# Mutations in a minibinder against an HK97 gp10 family phage protein

The target is an HK97 gp10 family phage protein from Spirosoma, and the sequence used may represent a single domain of it.

Target sequence: MTAALDQLDRLYALPVESIATVAVERHEDEITEFNREQLDKGLDSDGRSLGSYASRKYKGRLRPVDLLDTGAFRGSFNVDAQTGGFVVDATDSKTQKLTAKYGKAILGVSDENKPAIGEWIKDELISEIEQEL

Starting minibinder, 92 residues: MKKIKIDEKIAKEILKPILDKIGDILEELYEDEELKEVFNKKDGRLKDEIIDLYDEYYDKFKNGEDLDYDFYKKMYKELKELIEEYIKEARK

Predicted complex (target, then binder):
């Protein structure tokens, strides 16, 4: 068995999904902050407007919904790695009420922020390739 | 909660370094002294077949449809079977 064939076998054996999981878990703080930044703009992870708070209606201007309130919901964001991907989840008690009202996409990462995640996974993968081959 | 799956944009970032490394390994393989007899078989046909196979998969990668983590594993299996078939013939 030649060195080149051995390298092909080692590359085939790379645990790419596990490497991606490590990268995602390592960058949990950045990923959850993407979600918060999206909400700061009044948008869900699909880029759709969350609308405006009803409490502003009497002045004729409405402040975009950002789900900030006390900060408990947005402060409870975490990343849960799953087969084939991950979710942004929340542990705050209001989570089911808020997802029922605004939709599940209030938790997640928009397409604009996905390239950064791809770069983190690529960097981890390149490091693993250099170590194994 | 919305599951974020590896989509086309993320898959391209992951697969490119793998495909580039496969290409680098294949260039080393063509010059391997232990395989010189194998690569000489059938007027050098093995190298032509490897290039065609790699280019087929690289074109699929560039076109970006249905990419997943396992994309390169299909390519690897076909490459390995091809190479091993020629090795068996050369060493009979």
């Amino acid at each position: 068995m030649t060195a080149a064939l051995d390298q092909l076998d080692r590359l085939y054996a790379l645990p790419v999904e596990s490497i991606a999981t490590v990268a995602v878990e390592r960058h949990e703080d950045e990923i959850t902050e993407f979600n918060r930044e999206q909400l700061d703009k009044g948008l869900d992870s699909d880029g759709r407007s969350l609308g405006s708070y009803a409490s502003r209606k009497y002045k004729g201007r409405l402040r975009p919904v950002d789900l900030l309130d006390t900060g408990a919901f947005r402060g409870s964001f975490n990343v849960d790695a799953q087969t084939g991907g991950f979710v942004v989840d929340a542990t705050d008690s209001k989570t089911q009420k808020l997802t029922a009202k605004y939709g599940k996409a209030i938790l997640g990462v928009s397409d604009e922020n996905k390239p950064a995640i791809g770069e983190w996974i690529k960097d981890e993968l390149i490091s693993e390739i250099e170590q194994e081959l | 909660m919305k599951k974020i799956k590896i989509d086309e944009k993320i898959a391209k970032e992951i697969l490119k370094p793998i495909l580039d490394k496969i290409g680098d390994i294949l260039e080393e393989l063509y010059e391997d002294e232990e395989l010189k007899e194998v690569f000489n078989k059938k007027d050098g046909r093995l190298k032509d077949e490897i290039i065609d196979l790699y280019d087929e998969y690289y074109d699929k990668f560039k076109n970006g449809e249905d990419l997943d983590y396992d994309f390169y594993k299909k390519m690897y299996k076909e490459l390995k079977e091809l190479i091993e078939e020629y090795i068996k013939e050369a060493r009979k």

The binding site combines the target's N-terminal helices, including L5, L8, L11, Y12 and V16, with its C-terminal helical region, including K114, I121, L125 and I129. A target strand containing F86, V87 and V88 pairs with the binder's strand, while binder helices 1 and 4 supply most of the helical contacts.

All structures and outcomes described here come from computational prediction of the interface, and none is measured. Each mutant is made from and compared with the template, the best design up to that point. Mutations always refer to the binder.

## 1. L29K

Binder L29, in helix 1, rests against target A4 and L5. Scoring L29K suggests poorer binding, and the starting design remains the template.

The lysine still reaches A4 but loses L5, and binder Y69 separates from target A20. A charged, flexible side chain is probably a poor substitute for leucine on this nonpolar patch.

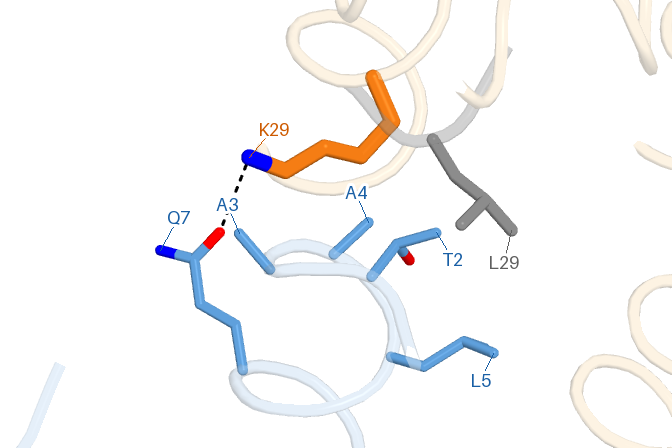
L29K near target A4 and L5, with the old side chain in gray, the new one in orange and target residues in blue. These views use one predicted model apiece and draw its polar contacts as dashes; the description keeps to bonds found in a majority of the models.

## 2. I6F

Binder I6 lies in the loop after the strand, where its only steady contact is a backbone hydrogen bond with target G84. The I6F mutant is predicted to bind more strongly and becomes the template.

The phenylalanine keeps that bond and nestles among target A20, V24, G84, G85, F86 and I121. It appears to fill a hydrophobic pocket that isoleucine leaves unused. The binder's N-terminus also rearranges: M1 and K2 form backbone hydrogen bonds with target D89 and V88, while K2 gives up a salt bridge to target D46 and K3 a hydrogen bond to target T83.

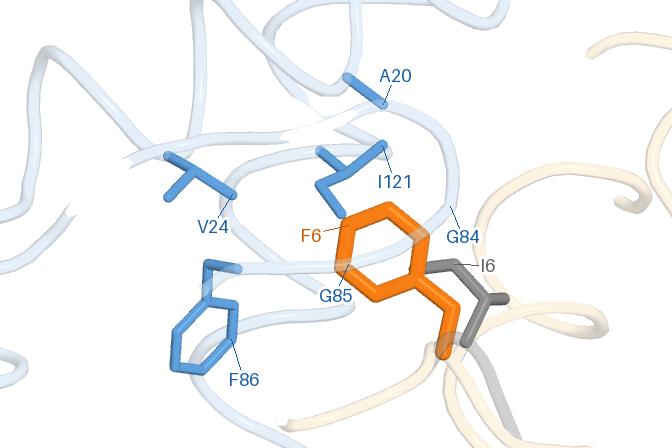
I6F with target A20, V24, G84, G85, F86 and I121.

## 3. F6L

Binder F6 occupies the pocket bounded by target A20, V24, F86 and I121. Where F6L is made, predicted affinity slips, so the template keeps F6.

Leucine retains only the backbone bond to G84, and the binder's N-terminus returns to its earlier contacts. Since neither leucine nor isoleucine engages the pocket, hydrophobicity alone seems insufficient, and the reach and flat shape of the ring probably matter.

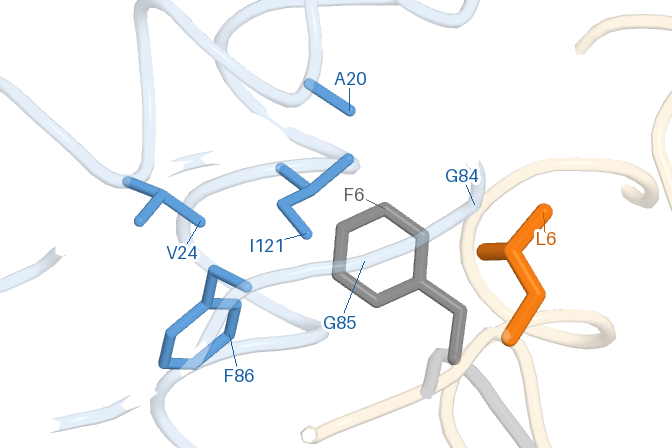
F6L with target A20, V24, F86 and I121.

## 4. D7T

Binder D7, in the loop before helix 1, forms a salt bridge with target K114 but also lies near the like charge of target D111. Scoring D7T points to weaker binding, and D7 is retained.

Threonine makes no lasting contact with the target, and the binder's backbone bonds to target V88 and D89 disappear. The attraction to K114 is likely worth more than relief from repulsion by D111.

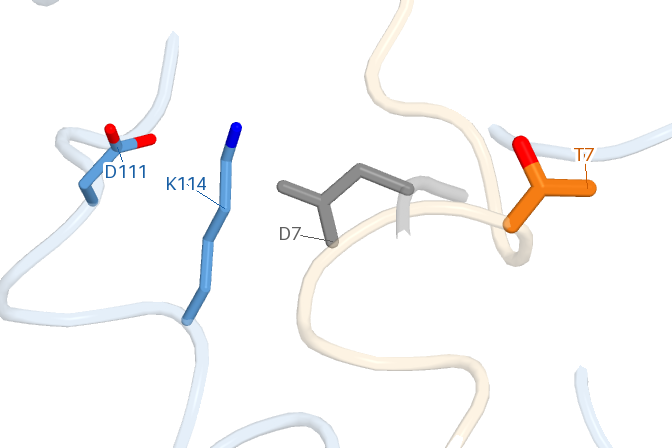
D7T with target D111 and K114.

## 5. I83V

Binder I83, in helix 4, touches target L5. The I83V mutant is expected to bind about as strongly as the template, which stays as it is.

Valine maintains the contact with L5, so the extra carbon of isoleucine appears dispensable.

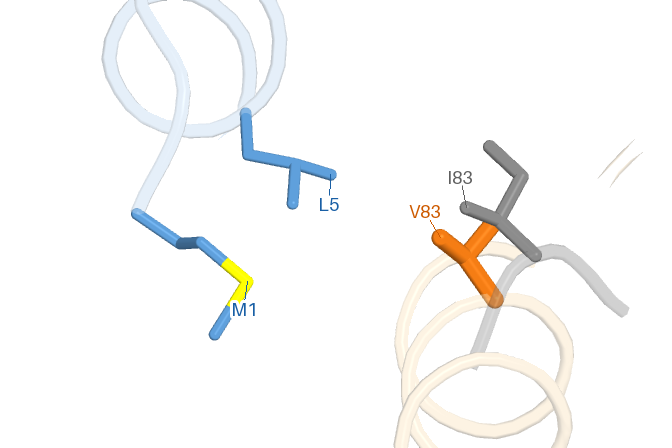
I83V with target M1 and L5.

## 6. E34R

Binder E34, in helix 2, only grazes target M1 and T2. With E34R, modelled affinity is essentially preserved, and the mutation is not carried forward.

Arginine lies against T2 without forming a salt bridge. Tolerance of a charge reversal suggests that this peripheral position contributes little electrostatically.

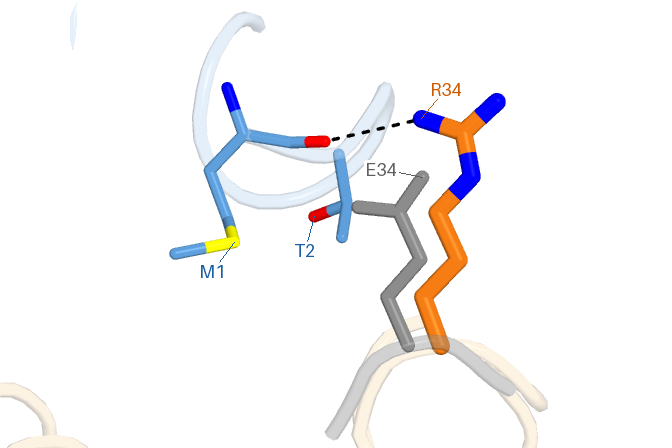
E34R with target M1 and T2.

## 7. Y69F

Binder Y69, in the loop before helix 4, contacts target V16, E17 and G84. Scoring Y69F suggests better binding, and the template now carries I6F+Y69F.

The ring stays on V16 and exchanges E17 and G84 for A20, which also borders the pocket holding binder F6. Removing the hydroxyl may let it settle on this nonpolar surface without burying a polar group. Contacts shift elsewhere too: binder K9 gains target K114, for example, while binder E13 loses its salt bridge with target K122.

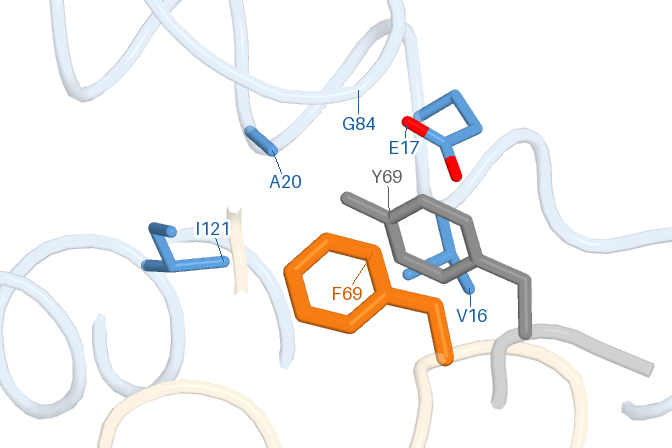
Y69F with target V16, E17, A20 and G84.

## 8. M1P

Binder M1 lies against target V87 and D89, just ahead of the paired strands. The M1P mutant is predicted to bind more weakly and is set aside.

Proline touches the same residues, but binder K2 loses its backbone bond to target V88 and its contact with L107, pairing with target D46 instead. The rigid ring may disturb the end of the strand, although the contacts alone do not establish the cause.

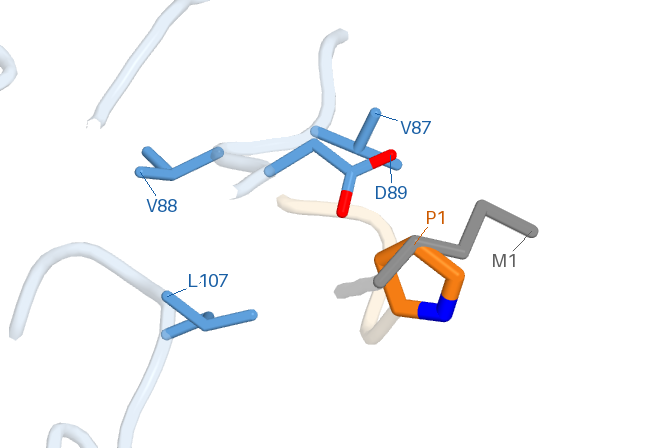
M1P with target V87, V88, D89 and L107.

## 9. K3F

Binder K3, in the strand, leans on target V87. Where K3F is made, computed affinity holds roughly level, leaving the template unchanged.

Phenylalanine spreads across target G85, F86 and V87. The broader contact brings no evident benefit, perhaps because the ring lies along the strand surface without entering a pocket.

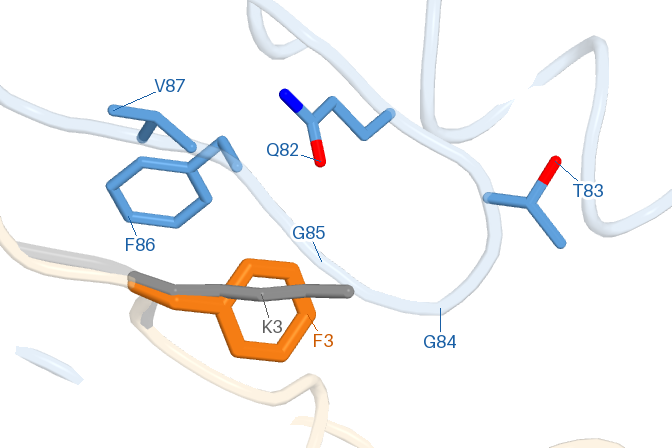
K3F with target G85, F86 and V87.

## 10. I4V

Binder I4 shares a backbone hydrogen bond with target F86 and also contacts F86, V88, G108 and V109. Scoring I4V suggests little change in binding, and I4 stays.

Valine keeps the bond and the contact with F86 but falls short of the other residues. Strand pairing, which both β-branched side chains suit, may matter more here than reach.

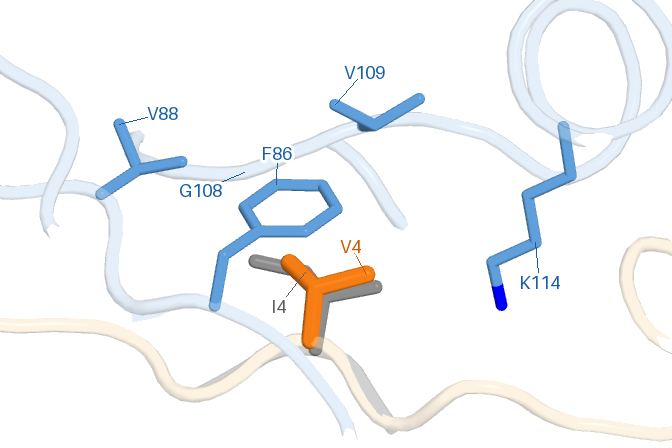
I4V with target F86, V88, G108 and V109.

## 11. P17Y

Binder P17, within helix 1, sits against target K122 and I126. The P17Y mutant is predicted to bind far more weakly than the template and is dropped.

Tyrosine leaves K122, extends over target I126, I129 and E130, and hydrogen bonds to E130. At a distance, the binder's strand loses its contacts with target V88. The bulky ring, or the loss of proline's effect on helix shape, may alter how the binder is seated, at a cost that the new hydrogen bond cannot repay.

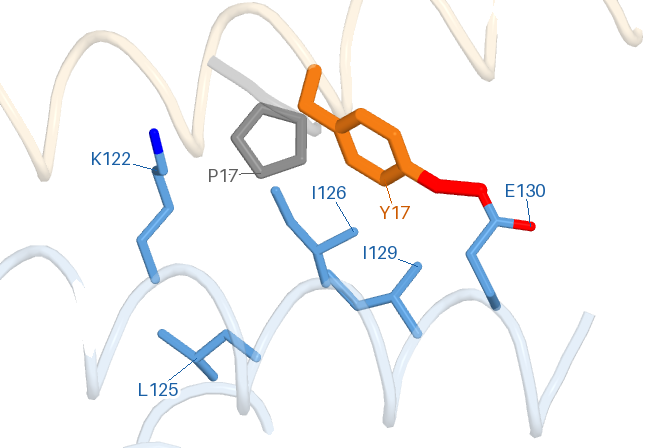
P17Y with target K122, I126, I129 and E130.

## 12. E13P

Binder E13, in helix 1, touches target G118 and lies close to the like charge of target E119. With E13P, predicted affinity is about the same, and the template is kept.

Proline contacts both G118 and E119, while binder I4 loses target G108 and V109 and binder F6 loses target I121. A closer local fit without the charge repulsion may offset these losses.

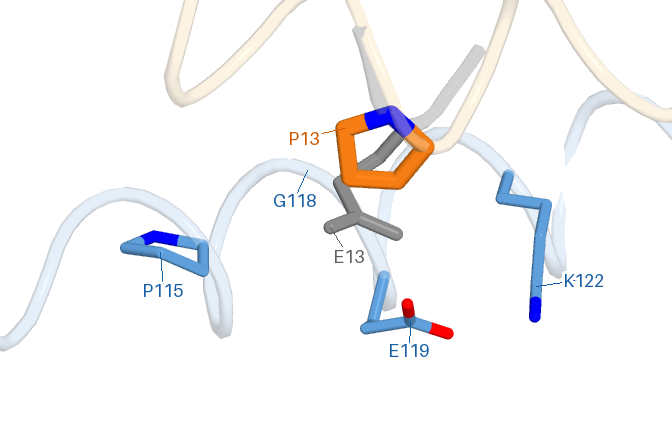
E13P with target G118 and E119.

## 13. K5P

Binder K5, in the strand, makes only glancing contact with target G84 and G85. Scoring K5P suggests largely unchanged binding, so it is not adopted.

Proline is similarly marginal, brushing these residues and target K114. Binder K2 switches from target V88 to D46, as it does in M1P. That rearrangement by itself therefore seems insufficient to lower predicted affinity.

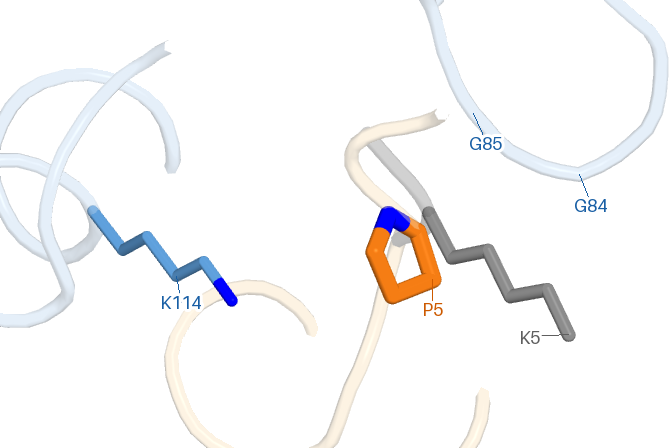
K5P with target G84, G85 and K114.

## 14. Y76I

Binder Y76, in helix 4, lies across target L8, D9 and Y12 and hydrogen bonds to D9. The Y76I mutant is expected to bind more weakly, and Y76 remains.

Isoleucine keeps L8 and Y12 and adds target L11, but loses D9 altogether. Binder D7 also loses a contact with target K114. Tyrosine probably suits this mixed surface because its ring covers the nonpolar residues while its hydroxyl can engage the carboxylate.

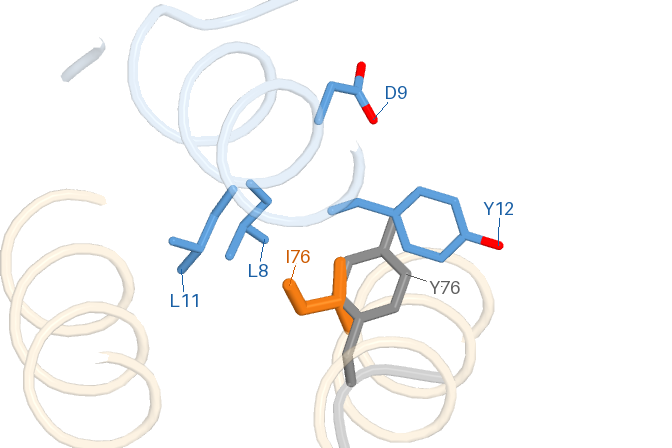
Y76I with target L8, D9, L11 and Y12.

## 15. E13N

The template still has E13, against target G118 and near E119. Where E13N is made, modelled affinity falls, and the mutation is discarded.

Asparagine touches only G118, and binder I4 again loses target G108 and V109. Both asparagine and proline remove the negative charge without improving the prediction, so that repulsion is unlikely to be a major liability. Asparagine may fare worse because it lacks proline's compensating contact with E119.

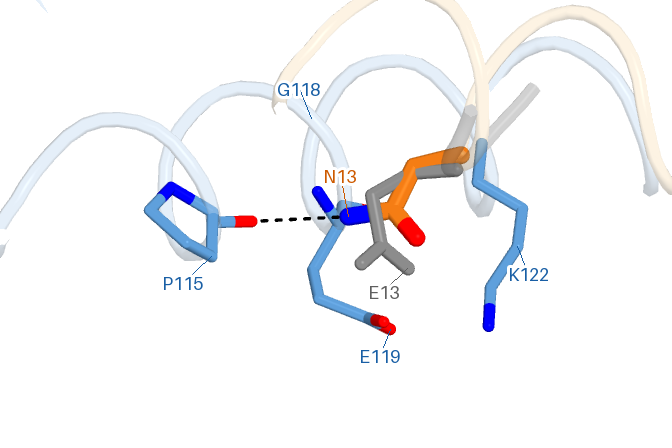
E13N with target G118 and E119.

## 16. I10V

Binder I10, in helix 1, contacts target K114 and I117. Scoring I10V suggests comparable binding, and the template keeps I10.

Valine holds on to K114 but no longer reaches I117. That contact apparently contributes little, and a smaller nonpolar side chain suffices.

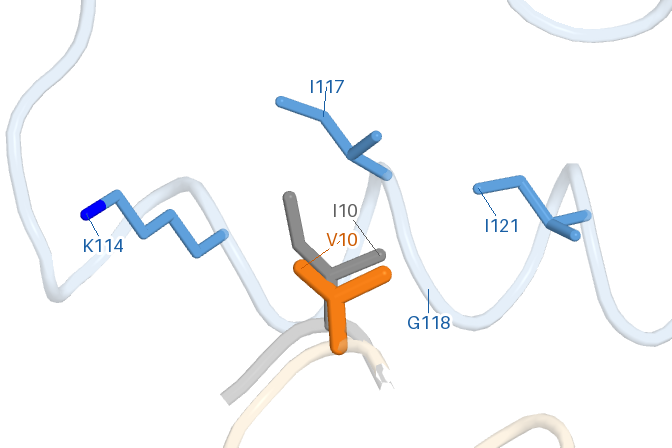
I10V with target K114 and I117.

## 17. K9R

Binder K9, in helix 1, lies against target D111 and K114 and forms a salt bridge with D111. The K9R mutant is predicted to bind about as strongly as the template and does not replace it.

Arginine reproduces both contacts and the salt bridge, suggesting that either long, positive side chain can serve.

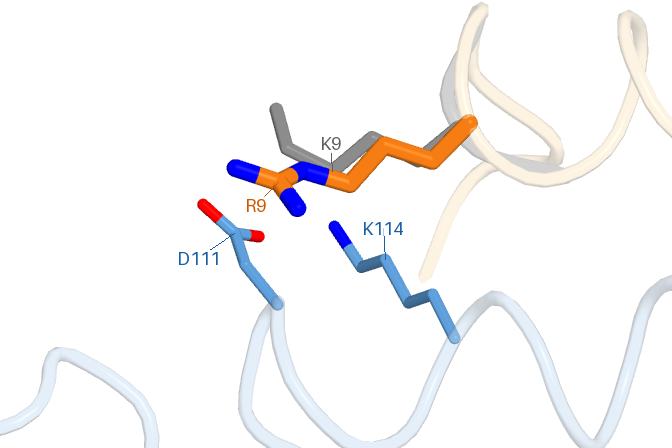
K9R with target D111 and K114.

## Final design

The best design overall is I6F+Y69F. It is predicted to bind far better than the starting design, and its interface is modelled with confidence.

Final sequence: MKKIKFDEKIAKEILKPILDKIGDILEELYEDEELKEVFNKKDGRLKDEIIDLYDEYYDKFKNGEDLDFDFYKKMYKELKELIEEYIKEARK

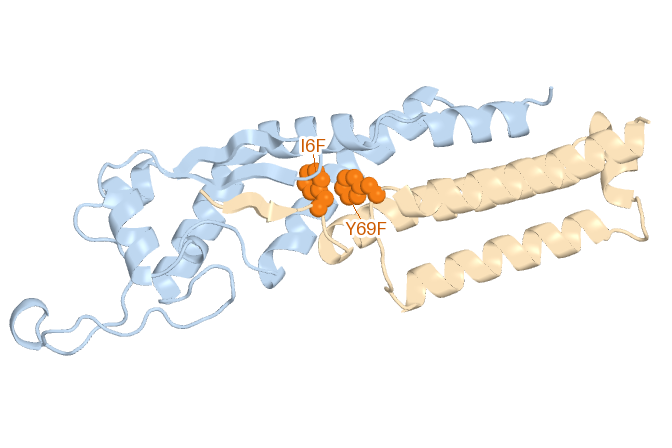
The whole final complex, with the target in pale blue, the binder in pale orange and the side chains changed by I6F+Y69F as orange spheres.

## What the target favors

The predictions favor phenylalanine at binder position 6, filling the pocket formed by target A20, V24, F86 and I121, and phenylalanine over tyrosine at position 69, against target V16 and A20. They also favor leucine at 29 for target A4 and L5, tyrosine at 76 for target L8, D9 and Y12, aspartate at 7 for target K114, and proline over tyrosine at 17.

The modelled interface further relies on backbone pairing with target F86 and V88 and on the nonpolar face of helix 1, including binder I14, I18, I22 and I25, although these helix positions are untested. Single substitutions suggest latitude elsewhere: valine serves at 4, 10 and 83, arginine at 9 and 34, phenylalanine at 3, and proline at 5 and 13.

The predictions argue most strongly against a bulky tyrosine at 17. They also disfavor leucine or isoleucine at 6, lysine at 29, threonine at 7, isoleucine at 76, asparagine at 13 and proline at 1. Added contacts alone do not ensure better predicted binding, and both gains come from fitting a nonpolar ring to the hydrophobic surface around target A20.